A binder for the TrbM/KikA/MpfK family conjugal transfer protein of Pseudomonas faces a mixed chemical problem. The site sets greasy side chains beside acidic ones, across both helices and loops, so a partner has to cover nonpolar surface without stranding charged groups away from water. No binding was measured here, and every structure and outcome is a computed prediction.

Target sequence: MKFNRVIAGAMLAGLFALPMPSWADDPCEVTLCMWGAFNGVRPSECSSSYKKYFSIIKKKRGKIRWDQTADAREQYLSKCPTAEKDPINKIQSKFGKALG

Starting minibinder, 84 residues: QSKESVKNIFKPGYGNADEMIKAIKELIKEVNLSPEEKEAVRKKLKEIKKALEENPGNPRAQLKLLIELIQIKKALIAALKKQQ

Backbone model:
Amino acid sequence: MKFNRVIAGAMLAGLFALPMPSWADDPCEVTLCMWGAFNGVRPSECSSSYKKYFSIIKKKRGKIRWDQTADAREQYLSKCPTAEKDPINKIQSKFGKALG
Amino acid sequence: QSKESVKNIFKPGYGNADEMIKAIKELIKEVNLSPEEKEAVRKKLKEIKKALEENPGNPRAQLKLLIELIQIKKALIAALKKQQ
């Protein structure tokens, strides 16, 4: 039982031997992970999605423009065609102007 | 923060486990995997589906399981692109 899980994980990890960015690049994955965070659920599998979401920052003359940052984060989440507007709005109300 | 919030994780689209499992099964047919690797993926899919069905009121477990499905799908897509 446990040996089979390790073998399956090693096979899947071998399948994942291709270079992967340290950040998530799938807006649907990021939206799902940020929705979990809104609901108080932060599994370690979402770490790259948090890094992606919070790395979206708009600056002007070295200062963070929080309204533009929140807008850019919302636009990114909205790239997921199946993400619903109400969950995105709730995510943005809590995290859109935050660093983590 | 009611069942409606949890239902968004499982609605069609990024949270629909049945659609993701179906897509992964089709990808397995296209990727050059050994029979052992294909069976390992199929077994993992069965485990994830069973765990989702056994944890309907557990949003942490369900989120982790949906993310695992997304990661499997992404890895198969990446492998398919590599073999072209």

The starting design meets the target mainly through its first and fourth helices. Each candidate makes replacements in the template, the best binder so far, and is compared with it.

## Candidate 1: L63F, Q71F, I72V

Binder L63 rests against target L32, V41 and P43, Q71 hydrogen-bonds to target E29, and I72 grazes target F16. The combination is predicted to be unfavorable for binding. No reliable pose emerges. Crowding at 63 or the loss of a polar partner for E29 could be responsible, but the replacements cannot be separated.

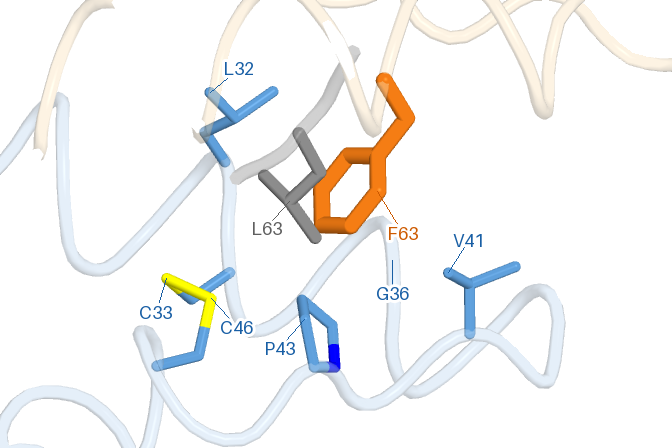
L63F near target L32, V41 and P43, with the old side chain gray, the new one orange and target residues blue. The close-ups each come from a single predicted structure, whose polar contacts are dashed; only those that persist from model to model count as bonds in the text.

## Candidate 2: I67M

Binder I67 lies against target C33, E45 and C46. With I67M, predicted binding goes down. Methionine keeps both cysteines and trades E45 for E29 and L32, so the contacts alone do not explain the drop. A flexible chain may fill this space less snugly than branched isoleucine.

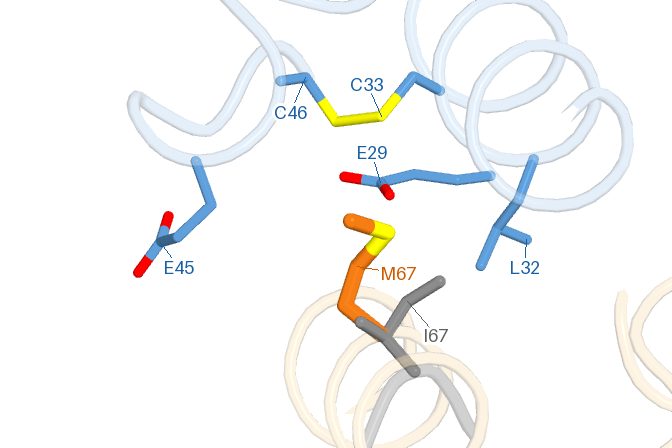
I67M with target E29, L32, C33, E45 and C46.

## Candidate 3: G13A

Binder G13, in the first helix, only brushes target T82. The takeaway for G13A is that modelled binding improves. The new methyl group meets target W35 and the pose shifts. Binder F10 now lies against target L32 and W35, while I9 exchanges packing on W35 for a backbone hydrogen bond to it. Alanine probably offers the indole a small nonpolar surface and steadies the helix. G13A enters the template.

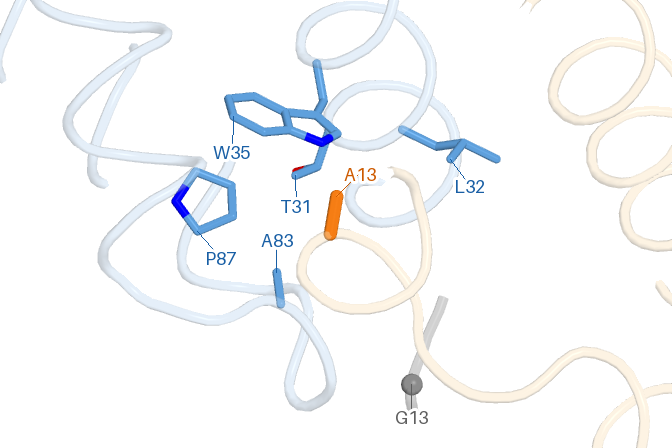
G13A with target L32, W35 and A83, the old binder laid onto the new pose.

## Candidate 4: R60T, K64F, Q71K

In the fourth helix, R60 touches target V41 and P43, K64 touches P43 and E45, and Q71 hydrogen-bonds to E29. This variant is expected to lose affinity for the target. In a shifted pose, T60 keeps only V41, F64 finds no steady partner, and K71 forms a salt bridge with E45 in place of the bond to E29. Binder F10 also leaves target L32. The new ion pair apparently cannot offset the combined losses.

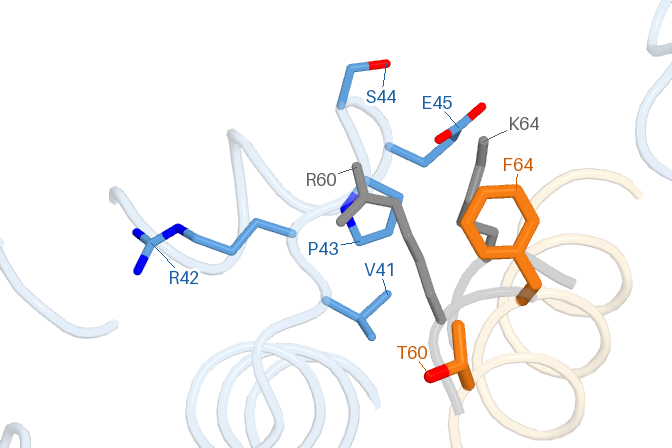
R60T and K64F with target V41, P43 and E45.

## Candidate 5: K74E

Binder K74 forms a salt bridge with target E29, hydrogen-bonds to the backbone of W23, and lies against P21, W23 and D26. According to the prediction, K74E makes the binder much worse at holding the target. The model cannot place it with confidence. Reversing the charge removes the salt bridge and would put a carboxylate beside two others, D26 and E29, making repulsion a likely cause.

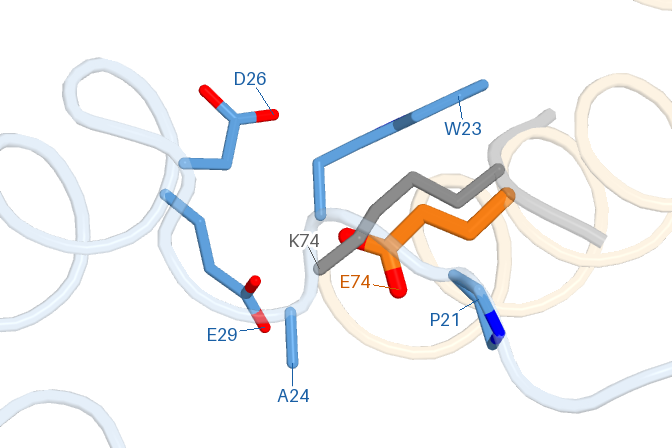
K74E laid onto the earlier design's pose, with target W23, D26 and E29.

## Candidate 6: E37S, R60F, L76P

Binder E37 contacts target G14, R60 contacts V41 and P43, and L76 contacts L18. Together, these replacements make computed binding far weaker. No dependable complex forms. Proline lacks the amide hydrogen that a helix needs and may distort the fourth helix, though the other two changes could contribute.

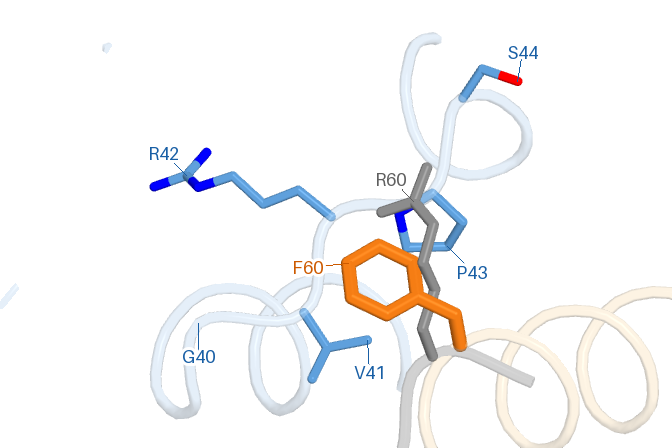
R60F with target V41, R42 and P43.

## Candidate 7: P12Q, P59G, L66M

Binder P12 sits against target E84 and P87 and shares a backbone-to-backbone hydrogen bond with E84. P59 skims target V41, and L66 presses on L32. The set is predicted to be unfavorable for binding. The pose moves, Q12 retains only P87, G59 still skims V41, and M66 hardly reaches L32. All three new residues are more flexible, which may loosen the fit.

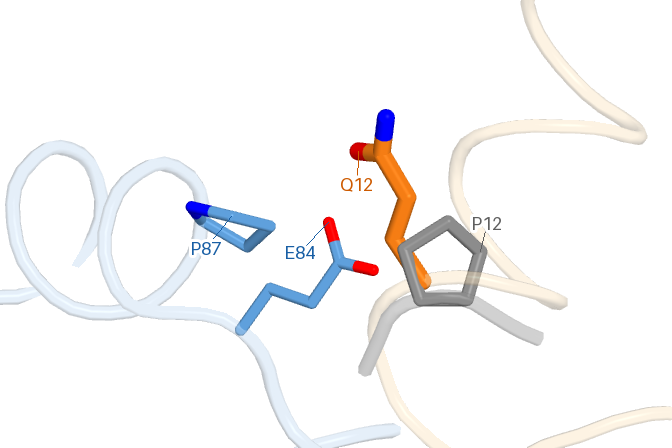
P12Q with target E84 and P87.

## Candidate 8: A13T, G15S, L66Y

Binder A13 rests on target W35, loop residue G15 grazes T82, and L66 rests on L32. With these replacements, predicted binding goes down. T13 brushes several target residues, including W35, without settling on any. S15 has no lasting contact, Y66 only grazes L32, and binder Q71 loses its hydrogen bond to target E29. Larger, more polar residues seem to fit less well, although none is tested alone here.

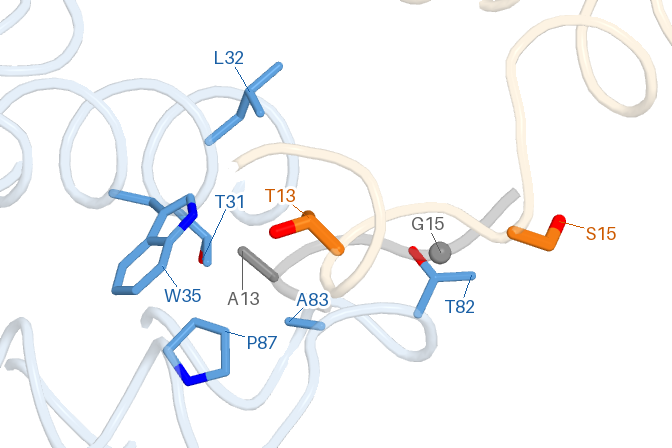
A13T and G15S with target W35, T82 and A83.

## Candidate 9: L76K

Binder L76, in the fourth helix, touches target L18. For L76K, the takeaway is that modelled binding deteriorates sharply, leaving no trustworthy pose. A charge is a poor partner for leucine, but one lost contact seems too little to explain so large an effect. L76 may also support the binder's own fold.

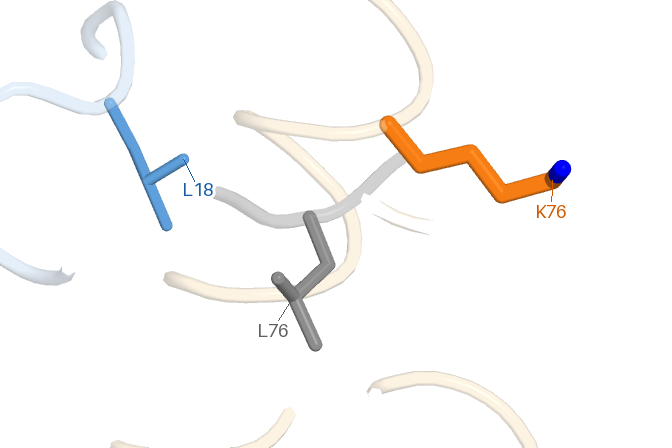
L76K laid onto the earlier design's pose, with target L18.

## Candidate 10: P12L

Binder P12 contacts target E84 and P87, with its backbone hydrogen-bonded to that of E84. The P12L variant is expected to lose affinity. Leucine only brushes target T82, the hydrogen bond disappears, and the shifted pose takes binder F10 off target L32. Proline's ring probably holds the backbone in a shape that suits the E84 loop, which greasiness alone cannot do.

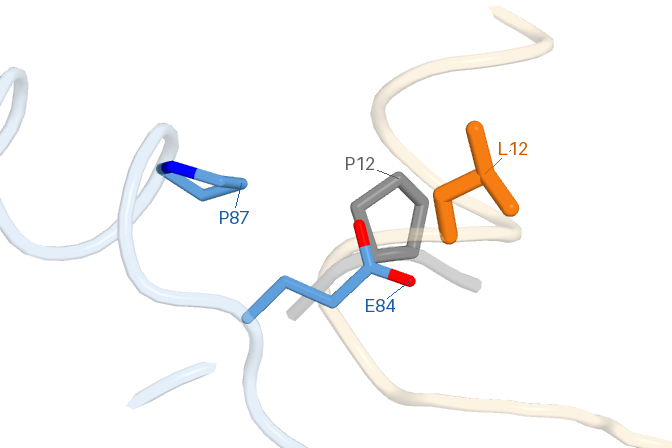
P12L with target E84 and P87.

## Candidate 11: I67A

In the current template, I67 nestles among target L32, C33, E45 and C46. The prediction is that I67A leaves the binder much worse at holding the target. Its placement becomes uncertain. A methyl group presumably leaves a gap in the middle of the interface. Taken with I67M, this suggests that both the bulk and the shape of isoleucine matter.

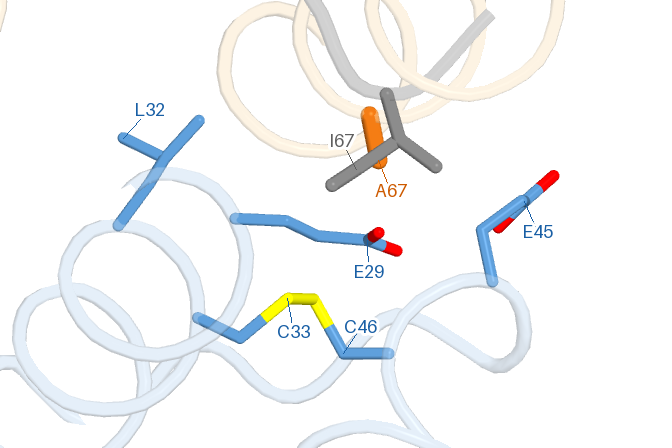
I67A with target L32, C33, E45 and C46.

## Candidate 12: A13D

The methyl group of binder A13 lies on target W35. A13D makes computed binding weaker. Aspartate merely grazes target T82 as the pose shifts. Binder K11 gains a backbone hydrogen bond with T82, but F10 leaves W35, and I9 trades its hydrogen bond to W35 for packing. A carboxylate is costly to strip of water and probably cannot settle against the indole as alanine does.

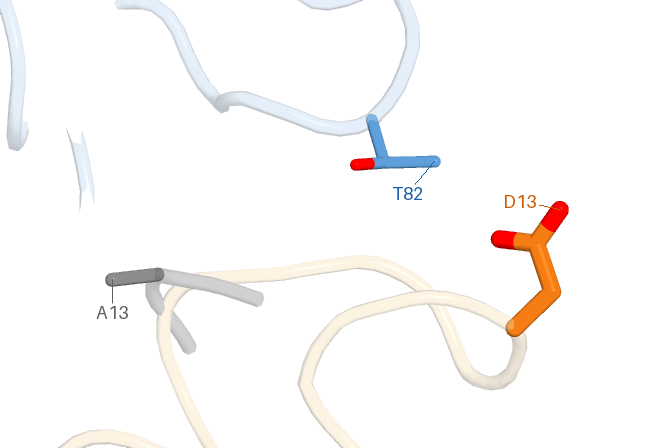
A13D with target T82, the old binder laid onto the new pose.

## Candidate 13: Y14F

Binder Y14 leans on target C28 and hydrogen-bonds through its backbone to T82. Y14F is predicted to be favorable for binding. The backbone bond survives a shift in pose, and the ring now lies on target L32. Binder A75 picks up target L15 and F16, while I67 lets go of L32. Without its hydroxyl, the ring likely sits more easily on nonpolar surface. Y14F joins G13A in the template.

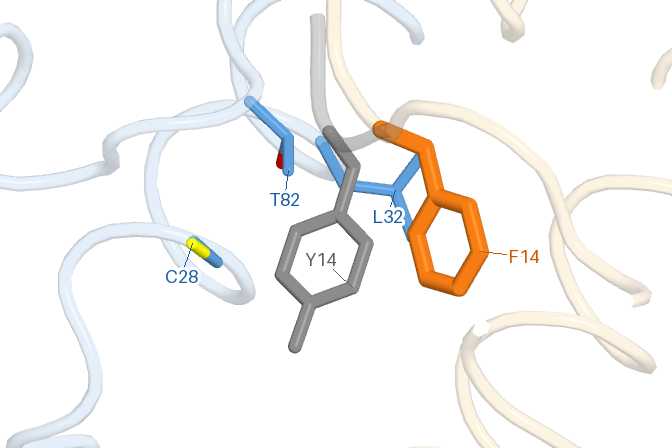
Y14F with target C28, L32 and T82.

## Candidate 14: L66F

Binder L66 sits directly against target L32. With L66F, predicted binding goes down steeply. Phenylalanine makes only glancing contact with L32, although binder I9 gains target W35 and F14 gains C28. Methionine and tyrosine also lost their grip on L32 from this position, so the spot appears to suit leucine's compact, branched shape.

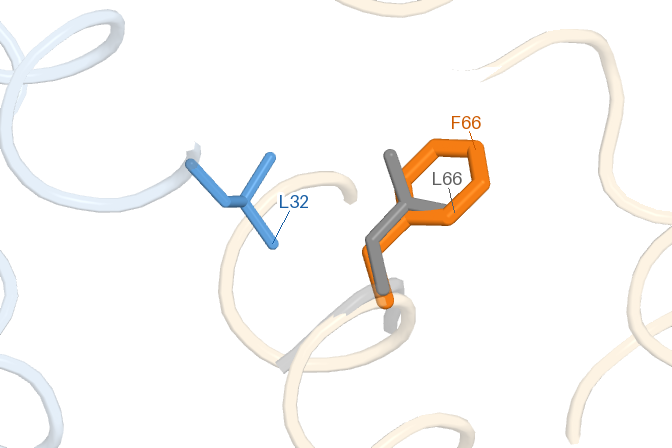
L66F with target L32.

## Candidate 15: E36F, E37Q, L63F

Binder E36 has no steady target contact, E37 touches target M11, and L63 fits among target L32, V41, P43 and C46. Here the takeaway is that modelled binding deteriorates severely. As in the earlier candidate containing L63F, no credible pose is found. The ring may be too large for this hollow, but both candidates carry other replacements.

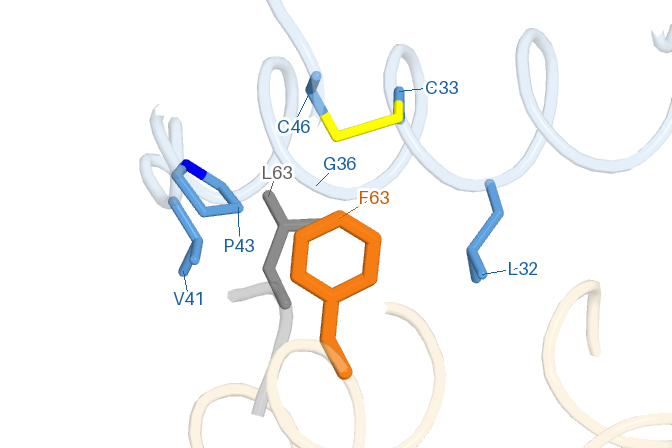
L63F with target L32, V41, P43 and C46.

## Candidate 16: P12L

In the template that now carries F14, P12 touches target P87 and keeps its backbone hydrogen bond with E84. This P12L variant is expected to lose much of its affinity. The pose shifts, leucine scarcely touches E84, and the backbone bonds from binder 12 to target E84 and from F14 to T82 both vanish. Proline may therefore position its neighbors along the target loop as well.

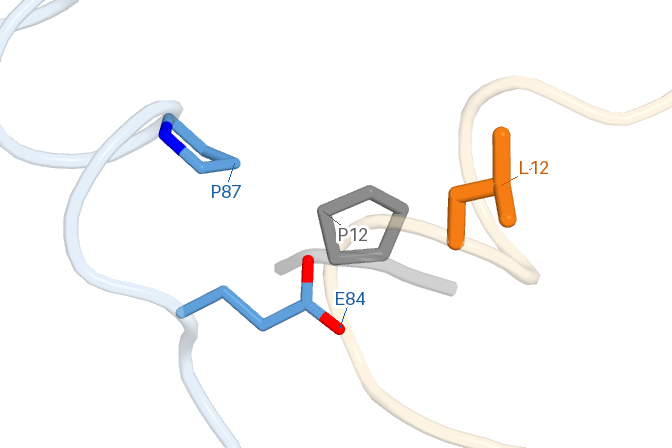
P12L in the F14 template, with target E84 and P87.

## Candidate 17: R60E, Q71R, K74R

Binder R60 lies against target V41 and P43. Q71 hydrogen-bonds to target E29, and K74 forms a salt bridge with it. According to the prediction, these replacements make the binder far better at holding the target. R71 forms a salt bridge with E29 and hydrogen-bonds to the backbone of E45, R74 bridges both D26 and E29, and E60 keeps V41. Arginine's broad guanidinium group can engage several oxygens at once, which plausibly suits this acidic patch, though no replacement can be credited alone. All three enter the template.

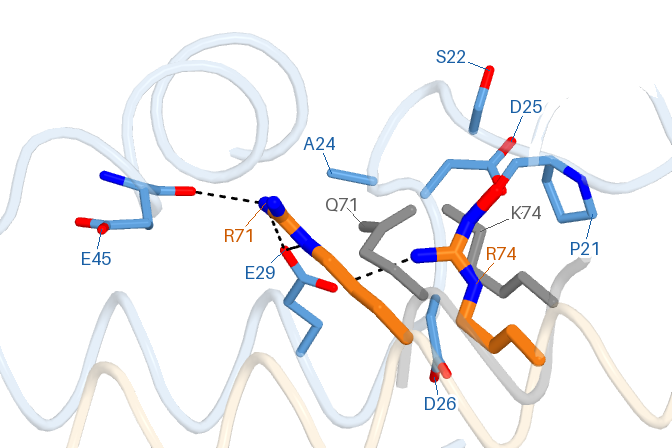
K74R and Q71R with target D26, E29 and E45.

## Candidate 18: I9Y, E36Y, I70E

Binder I9 touches target N39 and hydrogen-bonds through its backbone to W35. E36 has no stable partner, and I70 rests against target E29. The three replacements make computed binding weaker. Y9 only brushes W35, Y36 stays unengaged, and E70 contacts target D26, C28 and E29, with its charge close to that of D26. The shifted pose also costs binder P12 its bond to target E84. Repulsion and the loosened first helix may both contribute.

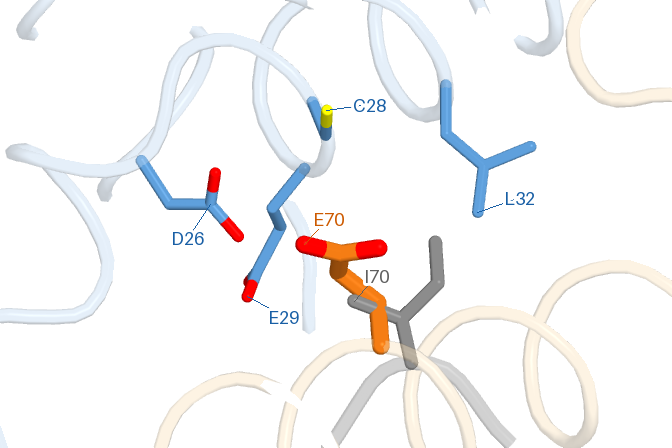
I70E with target D26, C28 and E29.

## The final design

Candidate 17 is the best overall. It carries G13A, Y14F, R60E, Q71R and K74R, has a confidently modelled interface, and is predicted to bind far better than the starting design.

Final sequence: QSKESVKNIFKPAFGNADEMIKAIKELIKEVNLSPEEKEAVRKKLKEIKKALEENPGNPEAQLKLLIELIRIKRALIAALKKQQ

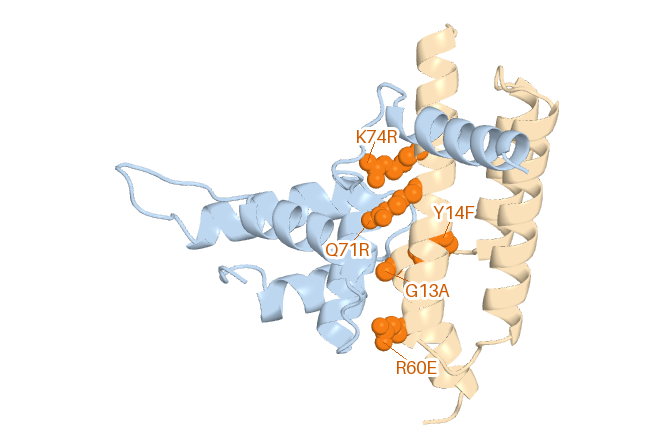
The final complex, with the target pale blue, the binder pale orange and the side chains that differ from the start as orange spheres.

## What this target wants

The predictions favor a closely fitted nonpolar center. Binder F10, F14, L63 and L66 gather around target L32, with I67 against C33. Leucine at 66 and isoleucine at 67 outperform the alternatives tried, and the case for leucine at 63 rests on combined replacements. In the first helix, the preference is for proline at 12 beside target E84, a small nonpolar residue at 13 against W35, and phenylalanine over tyrosine at 14, keeping the backbone hydrogen bonds from binder 9, 12 and 14.

At target D26 and E29, the predictions favor positive charge, best supplied by arginines at binder 71 and 74, tested together with E60. They argue against an acid at 13 or 74 and probably at 70, against aromatic rings at 66 and possibly 63, against shrinking I67, and against replacing L76 with lysine.